# Editing a helical minibinder against ribosomal protein uL5

The target is uL5, a protein of the large ribosomal subunit.

Target sequence: MTTTEKALPRLKQRYREEIREALQQEFNYANVMQIPGVVKVVVNMGVGDAARDAKLINGAINDLALITGQKPEVRRARKSIAQFKLREGMPIGARVTLRGDRMWEFLDRLISIALPRIRDFRGLSPKQFDGTGNYTFGLNEQSMFHEIDVDSIDRPRGMDITVVTTATNDAEGRALLRALGFPFKEN

The starting design is a 68-residue minibinder with four helices. It has no settled position on the target, so none of its contacts can be trusted at the outset.

Starting sequence: ETENNKWKYKLMEEYLKKKGIKKNPSLKEFREFIKFFKEVFGEEFFDAKFKNKIAERLGEKYRKELNR

Structure prediction before any mutation:
């Protein structure tokens, strides 16, 4: 039997076989190294004022693990700051960084399954790029992910999803994400 | 939109108020804010969504500073 390592996630395969060429033609890149790609996807659930209750971080950890298939990192305050009511070591969020095939599989599920399940979804804002081709958007709840059992949800948990790219500007980053299937609003 | 960016922006406003900064901070003051918040919360505090809100509220020169 041959190895299964050559079976690529379908979105990664589309990127390699179709999207790279489409981007090269659109932007007329002289060097294939200029063609933008996706570096990583970061999924973050912040707990804000909930840092006073460490049990709230456990819910975020569990939800992120289900959604991403990867154990989250707990982010903690590195210093005590009285004006923010923070103590050193206090949990402030949970984060997962996805790379490689897990990243591509997550992006595929996000675009194809999760985003279409959003109630009254009108599309993603095309304006939430950071000036260098990285994109972040927020979800107000976790229920659109099929990995989450809707009947077992204890509370709605929002998250921020950041797509980090090799694009050098927002126009290229937007074109990359649109080609991948991100459902941006039409203006 | 999540409440996450409202929380982050509120923290920035409290920091600036404590420093006595009533208007937009100077770039030097903003660099100090960046350094302090990275020390406390890590680099992930300054995601693209928060950077966009800073640019929208304070101006593009501050986004450039965040991307430095």
């Amino acid at each position: 039997m041959t190895t299964t390592e050559k079976a690529l996630p379908r979105l990664k395969q589309r990127y390699r076989e179709e999207i790279r060429e489409a981007l090269q033609q659109e932007f007329n890149y002289a060097n294939v190294m200029q063609i933008p790609g996706v570096v990583k996807v970061v999924v973050n659930m912040g707990v804000g004022d909930a840092a006073r209750d460490a049990k709230l971080i456990n819910g975020a950890i569990n939800d992120l693990a289900l959604i991403t298939g990867q154990k989250p990192e707990v982010r903690r305050a590195r210093k005590s700051i009285a004006q923010f009511k923070l103590r050193e070591g206090m949990p402030i969020g949970a984060r997962v960084t996805l790379r490689g095939d897990r990243m591509w599989e997550f992006l595929d599920r996000l675009i194809s399954i999760a985003l279409p399940r959003i109630r009254d979804f009108r599309g993603l804002s095309p304006k939430q790029f950071d000036g260098t081709g990285n994109y972040t958007f927020g979800l107000n709840e976790q229920s659109m992910f099929h990995e989450i059992d809707v009947d077992s949800i204890d509370r709605p948990r929002g998250m921020d999803i950041t797509v980090v790219t090799t694009a050098t500007n927002d126009a290229e980053g937007r074109a990359l994400l649109r080609a991948l299937g991100f459902p941006f609003k039409e203006n | 939109e999540t409440e996450n960016n409202k929380w982050k922006y509120k923290l920035m406003e409290e920091y600036l108020k404590k420093k006595g900064i009533k208007k937009n901070p100077s770039l030097k003051e903003f660099r100090e804010f960046i350094k302090f918040f990275k020390e406390v919360f890590g680099e992930e505090f300054f995601d693209a969504k928060f950077k966009n809100k800073i640019a929208e509220r304070l101006g593009e020169k501050y986004r450039k500073e965040l991307n430095r």

Every complex described here is a computed model, and every binding outcome is a prediction drawn from such models, not a measurement. Each round applies an edit to the template, meaning the best design so far.

## Round 1: Lys51Leu

Lys51Leu, in the binder's third helix, is predicted to bind more weakly than the starting design. It exchanges a flexible, positively charged side chain for a branched hydrophobic one. Neither version docks reliably, so the decline cannot be traced to a contact. Lys51 stays.

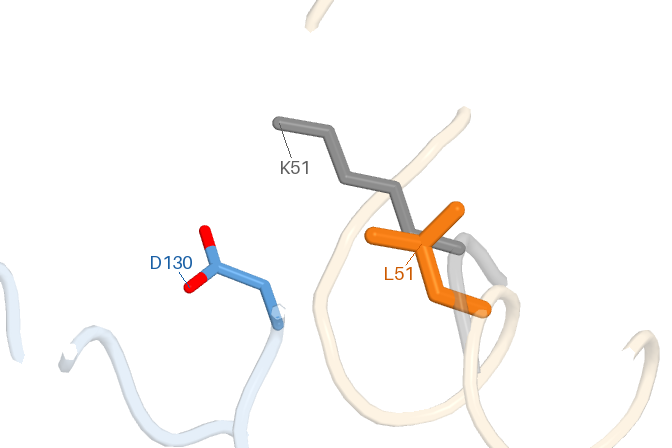
Lys51Leu is shown near target Asp130, with the old side chain in gray, the new one in orange and the target in blue. In every panel, a dashed line is a polar contact in that particular model; the discussion ignores those that don't recur across predictions.

## Round 2: Asn67Thr

Asn67Thr, near the end of the fourth helix, is expected to give a weaker binder. Threonine is still polar, but it lacks the amide and has a shorter reach for hydrogen bonding. With the placement uncertain before and after, it is unclear whether that difference is responsible.

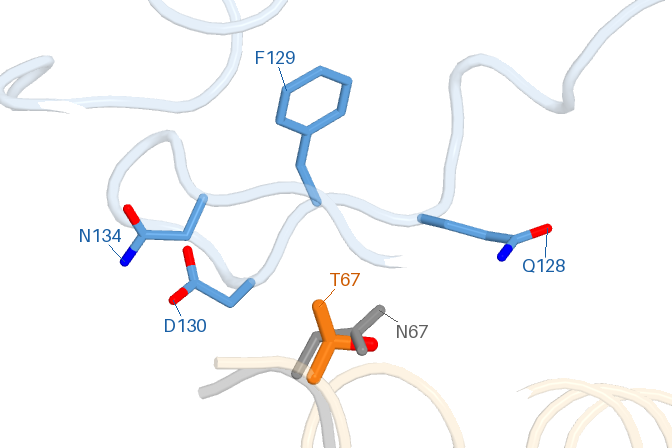
Asn67Thr is shown with target Gln128, Phe129, Asp130 and Asn134, the old binder laid onto the new pose.

## Round 3: Phe37Ile

With Phe37Ile in the second helix, the design is predicted to bind more weakly. The position stays hydrophobic, but a broad aromatic ring gives way to a smaller, beta-branched group. This could alter packing within the binder or against the target, and the models are too uncertain to say which.

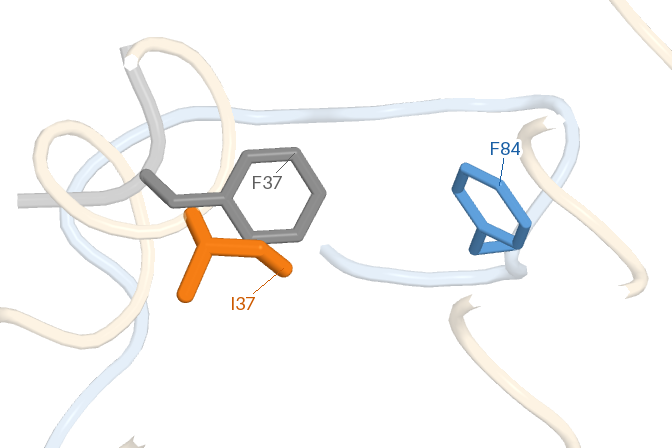
Phe37Ile is shown beside target Phe84.

## Round 4: Phe36Tyr

Phe36Tyr changes the neighboring position, and the expected result is a weaker binder. The added hydroxyl makes the ring longer and its tip polar, which can be costly in a nonpolar setting. No dependable binding arrangement emerges to test that explanation, and Phe36 is retained.

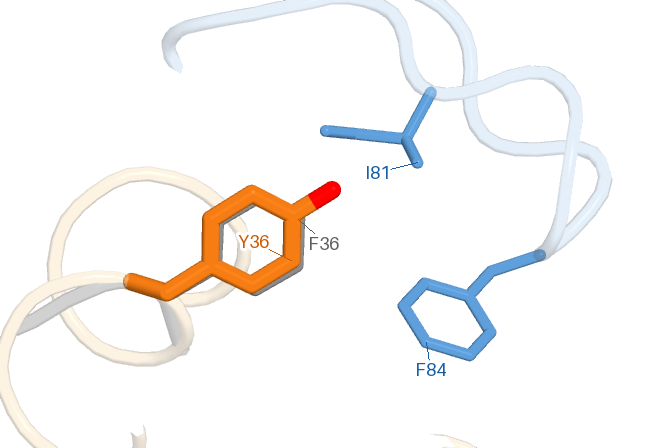
Phe36Tyr is shown with target Ile81 and Phe84, the old binder superimposed on the new pose.

## Round 5: Glu44Arg

Glu44Arg, in the loop between the second and third helices, is predicted to bind more weakly than the template. The edit reverses the charge and lengthens the side chain. An acid may suit this position better, although neither model locates the binder well enough to identify a partner.

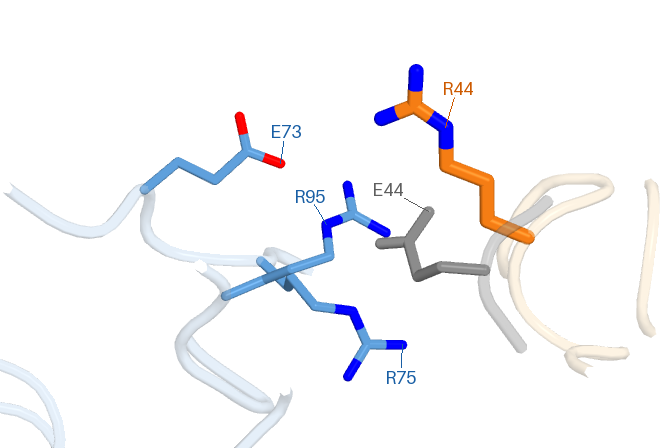
Glu44Arg is shown with target Glu73, Arg75 and Arg95.

## Round 6: Arg63Asn

Arg63Asn, in the fourth helix, yields what is expected to be a weaker binder. A long, charged side chain becomes a short, neutral amide that is generally less favorable in helices. The docking remains unresolved, so contacts offer no explanation.

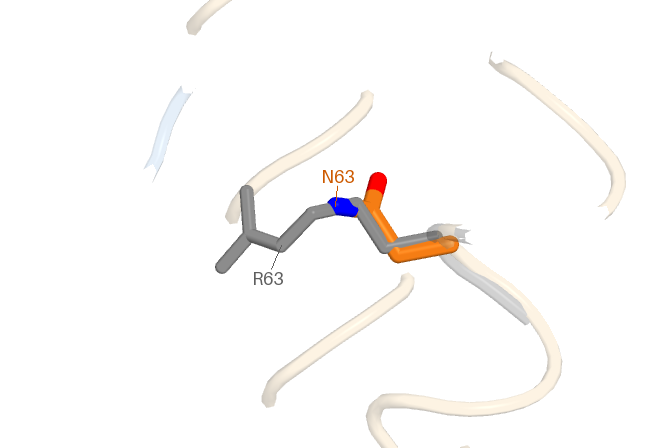
Arg63Asn is shown with the old binder laid onto the new pose and no target residue near enough to draw.

## Round 7: Glu39Leu

After Glu39Leu in the second helix, the design is predicted to bind more weakly. Leucine removes a negative charge and adds hydrophobic surface, but the binder still finds no definite site, leaving the cause unknown. The starting design remains the template.

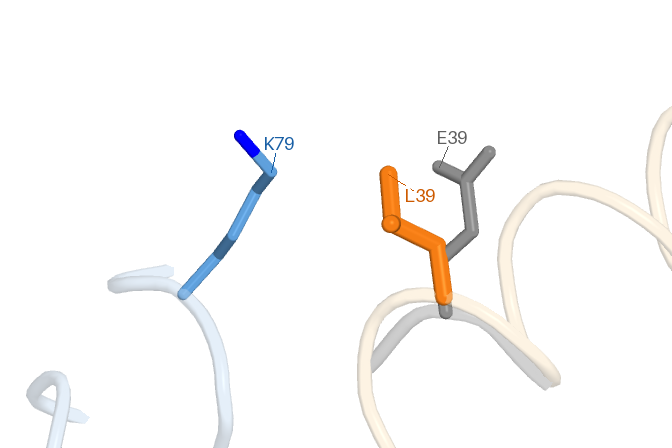
Glu39Leu is shown near target Lys79.

## Round 8: Asn4Phe

Asn4Phe, near the start of the first helix, is predicted to bind far more tightly. The binder now takes up a well-defined position, with its new Phe4 lying against target Gly46 and Gly48.

Glycines have no side chains, so they leave the backbone open for a flat ring to cover. Phenylalanine plausibly fits this surface much better than a small polar amide does, providing an anchor that lets the rest of the binder settle. This variant becomes the template.

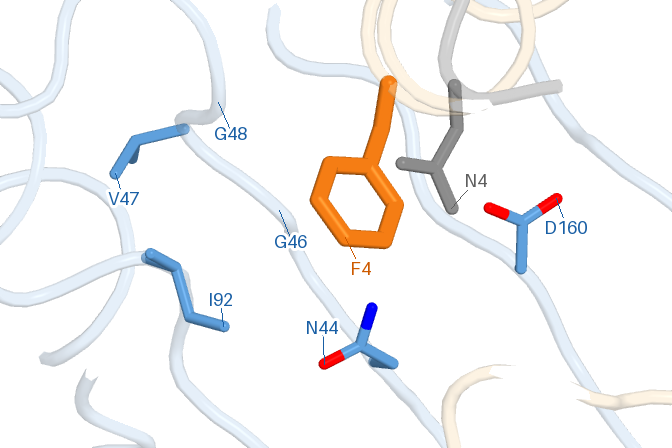
Asn4Phe is shown with target Asn44, Gly46, Val47, Gly48, Ile92 and Asp160.

## Round 9: Glu39Val

Glu39Val, in the second helix, is expected to make a stronger binder than the new template. Binder Glu39 forms a salt bridge with target Lys79, whereas Val39 rests against that lysine, presumably along its hydrocarbon portion. Elsewhere, binder Arg63 gains a hydrogen bond to the backbone of target Asp130, while the salt bridges from binder Lys10 to target Asp49 and from binder Glu44 to target Arg95 drop out.

The gain may come from compact local packing or from a shift across the interface. Hydrophobicity alone is a doubtful explanation because leucine fares poorly here in round 7, although that template lacks Phe4. Val39 is carried forward.

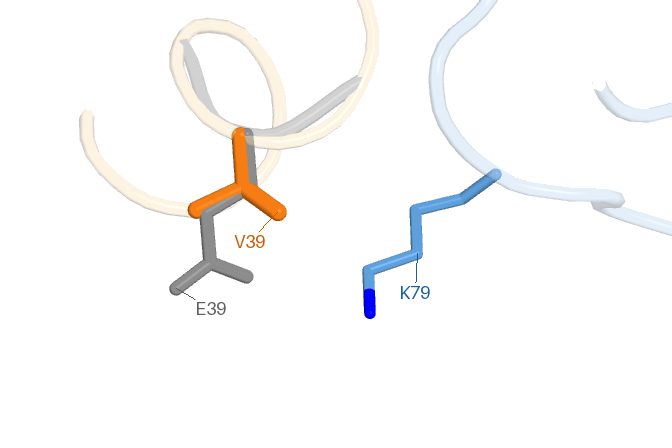
Glu39Val is shown beside target Lys79.

## Round 10: Glu44Asp

With Glu44Asp in the loop, the design is predicted to bind about as tightly as before. Binder Glu44 pairs with the charge of target Arg75 and leans on target Arg95. The shorter Asp44 keeps these contacts and adds a salt bridge to Arg95, with no clear benefit.

Either acid seems to serve beside these arginines. That also fits round 5, since an arginine here would face like charges. The template keeps Glu44.

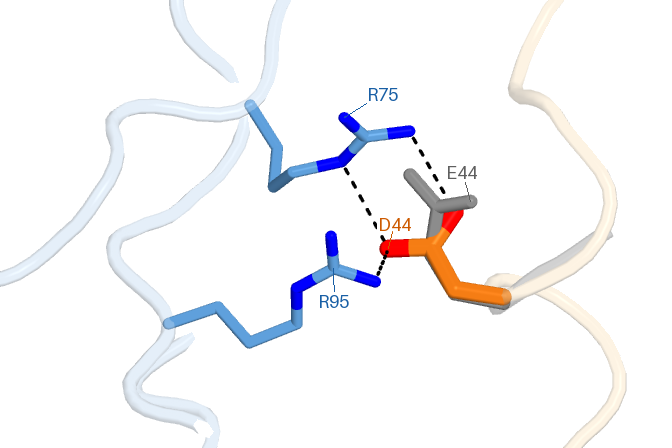
Glu44Asp is shown with target Arg75 and Arg95.

## Round 11: Ala48Pro

Ala48Pro, at the start of the third helix, is predicted to bind far more weakly. Binder Ala48 nestles among target Phe129, Asp130, Tyr135 and Thr136, and its backbone hydrogen-bonds to Thr136. With proline, the binder can no longer be placed reliably.

Proline has no backbone amide hydrogen, and its ring adds bulk close to the main chain. Either feature could disrupt such a close approach, and the edit is dropped.

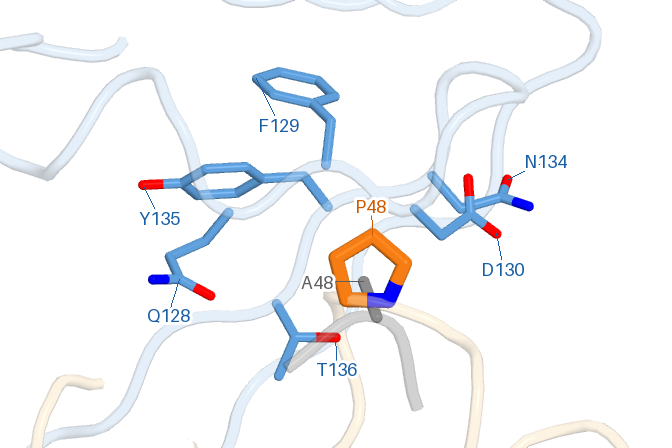
Ala48Pro is shown with target Gln128, Phe129, Asp130, Asn134, Tyr135 and Thr136, the variant laid onto the earlier design's pose.

## Round 12: Ala48Leu

Ala48Leu, at the same position, is expected to produce a much weaker binder. Leu48 still touches target Asp130 and Thr136, but it loses alanine's contacts with Phe129 and Tyr135, along with the backbone hydrogen bond. The disturbance spreads: binder Thr2 loses its packing against target Gly138 and its hydrogen bond to target Asp160, and binder Asp47 parts from target Thr136. A new salt bridge between binder Glu44 and target Arg78 does not compensate.

Together, proline and leucine suggest that this site needs a small residue that lets the backbone come close. Ala48 stays.

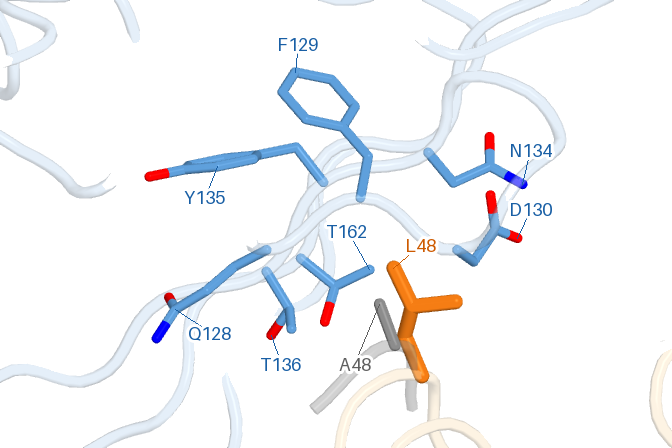
Ala48Leu is shown with target Gln128, Phe129, Asp130, Asn134, Tyr135, Thr136 and Thr162.

## Round 13: Arg63Tyr

The fourth-helix variant Arg63Tyr is predicted to bind far more weakly. Binder Arg63 donates a hydrogen bond to the backbone of target Asp130. Tyr63 lies against target Asp130 and Gly131 without making that bond.

This target loop appears to favor a long, flexible, positively charged donor over a ring. The asparagine result in round 6 agrees with that reading, though it comes without a trustworthy pose. Arg63 is retained.

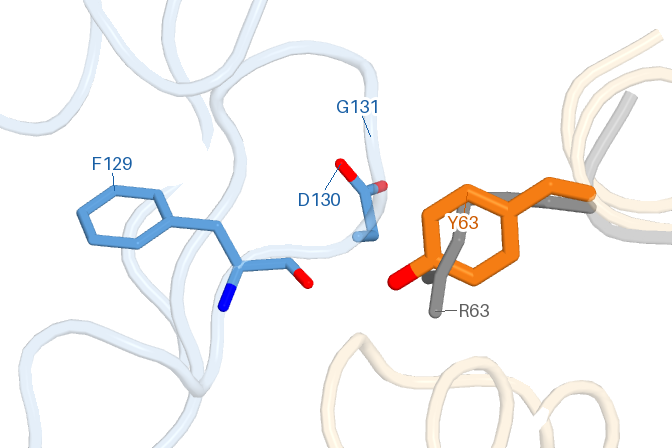
Arg63Tyr is shown with target Phe129, Asp130 and Gly131.

## Round 14: Phe41Tyr

Phe41Tyr, toward the end of the second helix, is expected to be a far weaker binder. In the template, Phe41 sits against a hydrophobic cluster of target Phe84, Leu86 and Ile92. The tyrosine variant loses its well-defined docking altogether.

The only chemical difference is a hydroxyl, which probably finds neither room nor a hydrogen-bonding partner among these nonpolar side chains. The template is unchanged.

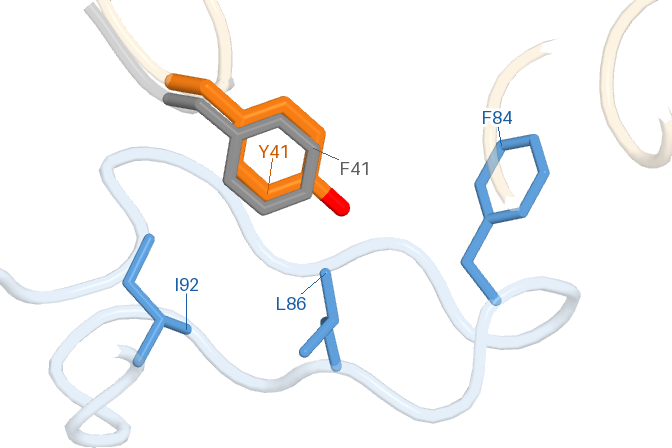
Phe41Tyr is shown with target Phe84, Leu86 and Ile92.

## Round 15: Asn5Gln

Asn5Gln, next to Phe4 in the first helix, is predicted to bind more tightly. Binder Asn5 hydrogen-bonds to target Asp160, while Gln5 packs against the same residue without that bond.

The contacts alone do not explain the gain. Glutamine's extra methylene may improve the fit, or its greater preference for helices may steady the segment carrying Phe4. Gln5 joins Phe4 and Val39 in the template.

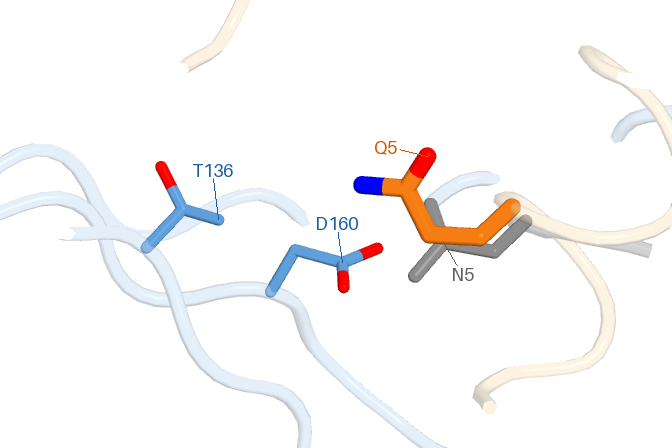
Asn5Gln is shown with target Thr136 and Asp160.

## Round 16: Lys18Glu

Lys18Glu, late in the first helix, leaves predicted binding essentially unchanged. Both lysine and glutamate rest against target Gln83. Because that partner is neutral and the contact survives a charge reversal, the sign of the charge seems to matter little here. The template keeps Lys18.

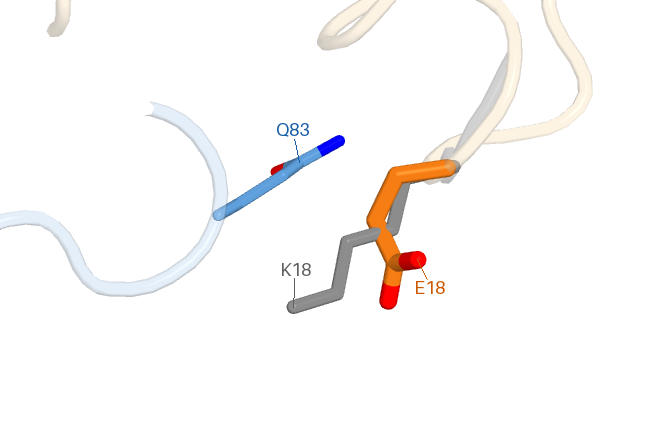
Lys18Glu is shown beside target Gln83.

## Round 17: Tyr15Phe

Tyr15Phe, also in the first helix, is expected to bind about as well as the template. Binder Tyr15 only grazes target Gln83 and Phe84, and Phe15 keeps just a glancing contact with Phe84. A hydroxyl at this edge of the interface appears to matter little, unlike one at binder position 41. Tyr15 stays.

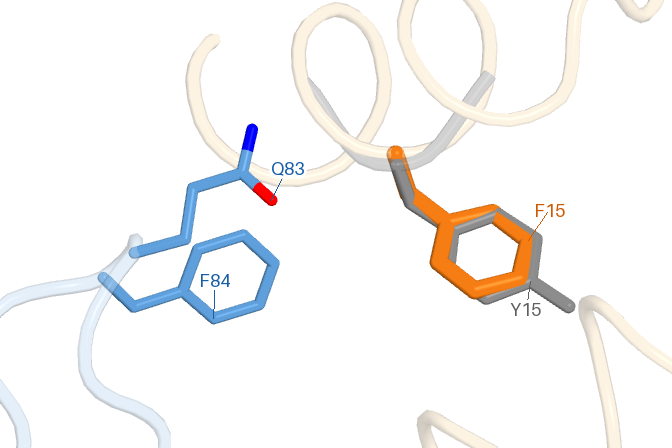
Tyr15Phe is shown with target Gln83 and Phe84.

## The resulting design

The best design is the template from round 15, carrying Asn4Phe + Asn5Gln + Glu39Val. It is predicted to bind far more tightly than the starting design, and its interface is modeled with confidence.

Final sequence: ETEFQKWKYKLMEEYLKKKGIKKNPSLKEFREFIKFFKVVFGEEFFDAKFKNKIAERLGEKYRKELNR

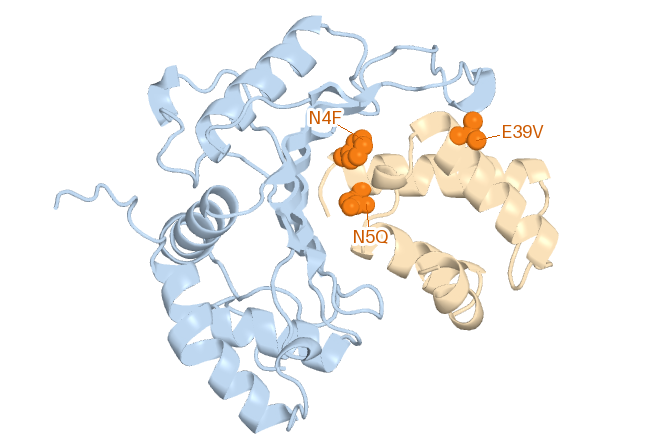
The whole final complex is shown with the target in pale blue, the binder in pale orange and the side chains changed by Asn4Phe + Asn5Gln + Glu39Val as orange spheres.

## What this target wants from a binder

The predictions favor aromatic and hydrophobic coverage of the target surface around Gly46, Gly48, Phe84 and Ile92. Binder Phe4 covers the glycines and reaches Ile92, with binder Trp7 alongside. Binder Leu11, Phe36, Phe37 and Phe41 gather around target Phe84. Nearby, compact Val39 lies against target Lys79, and the backbone of binder Val40 hydrogen-bonds to that of target Arg78.

They also favor a close approach to the target stretch from Phe129 to Thr136. A small alanine at binder position 48 allows it, while binder Lys51 forms a salt bridge with target Asp130, and binder Arg63 and Asn67 hydrogen-bond to that aspartate's backbone. These roles may explain the early setbacks at positions 51 and 67, though the uncertain poses in those rounds cannot confirm it.

Binder position 44 is best left acidic, facing target Arg75 and Arg95, and glutamine is preferred to asparagine at position 5, beside target Asp160. The salt bridges lost in round 9 are present again in the final model, so an individual charge pair is a poor guide to the outcome. Binder positions 15 and 18 tolerate the edits tried.

The predictions argue most strongly against proline or a bulky side chain at binder position 48, a hydroxyl on the ring at 41, and an aromatic ring in place of the arginine at 63.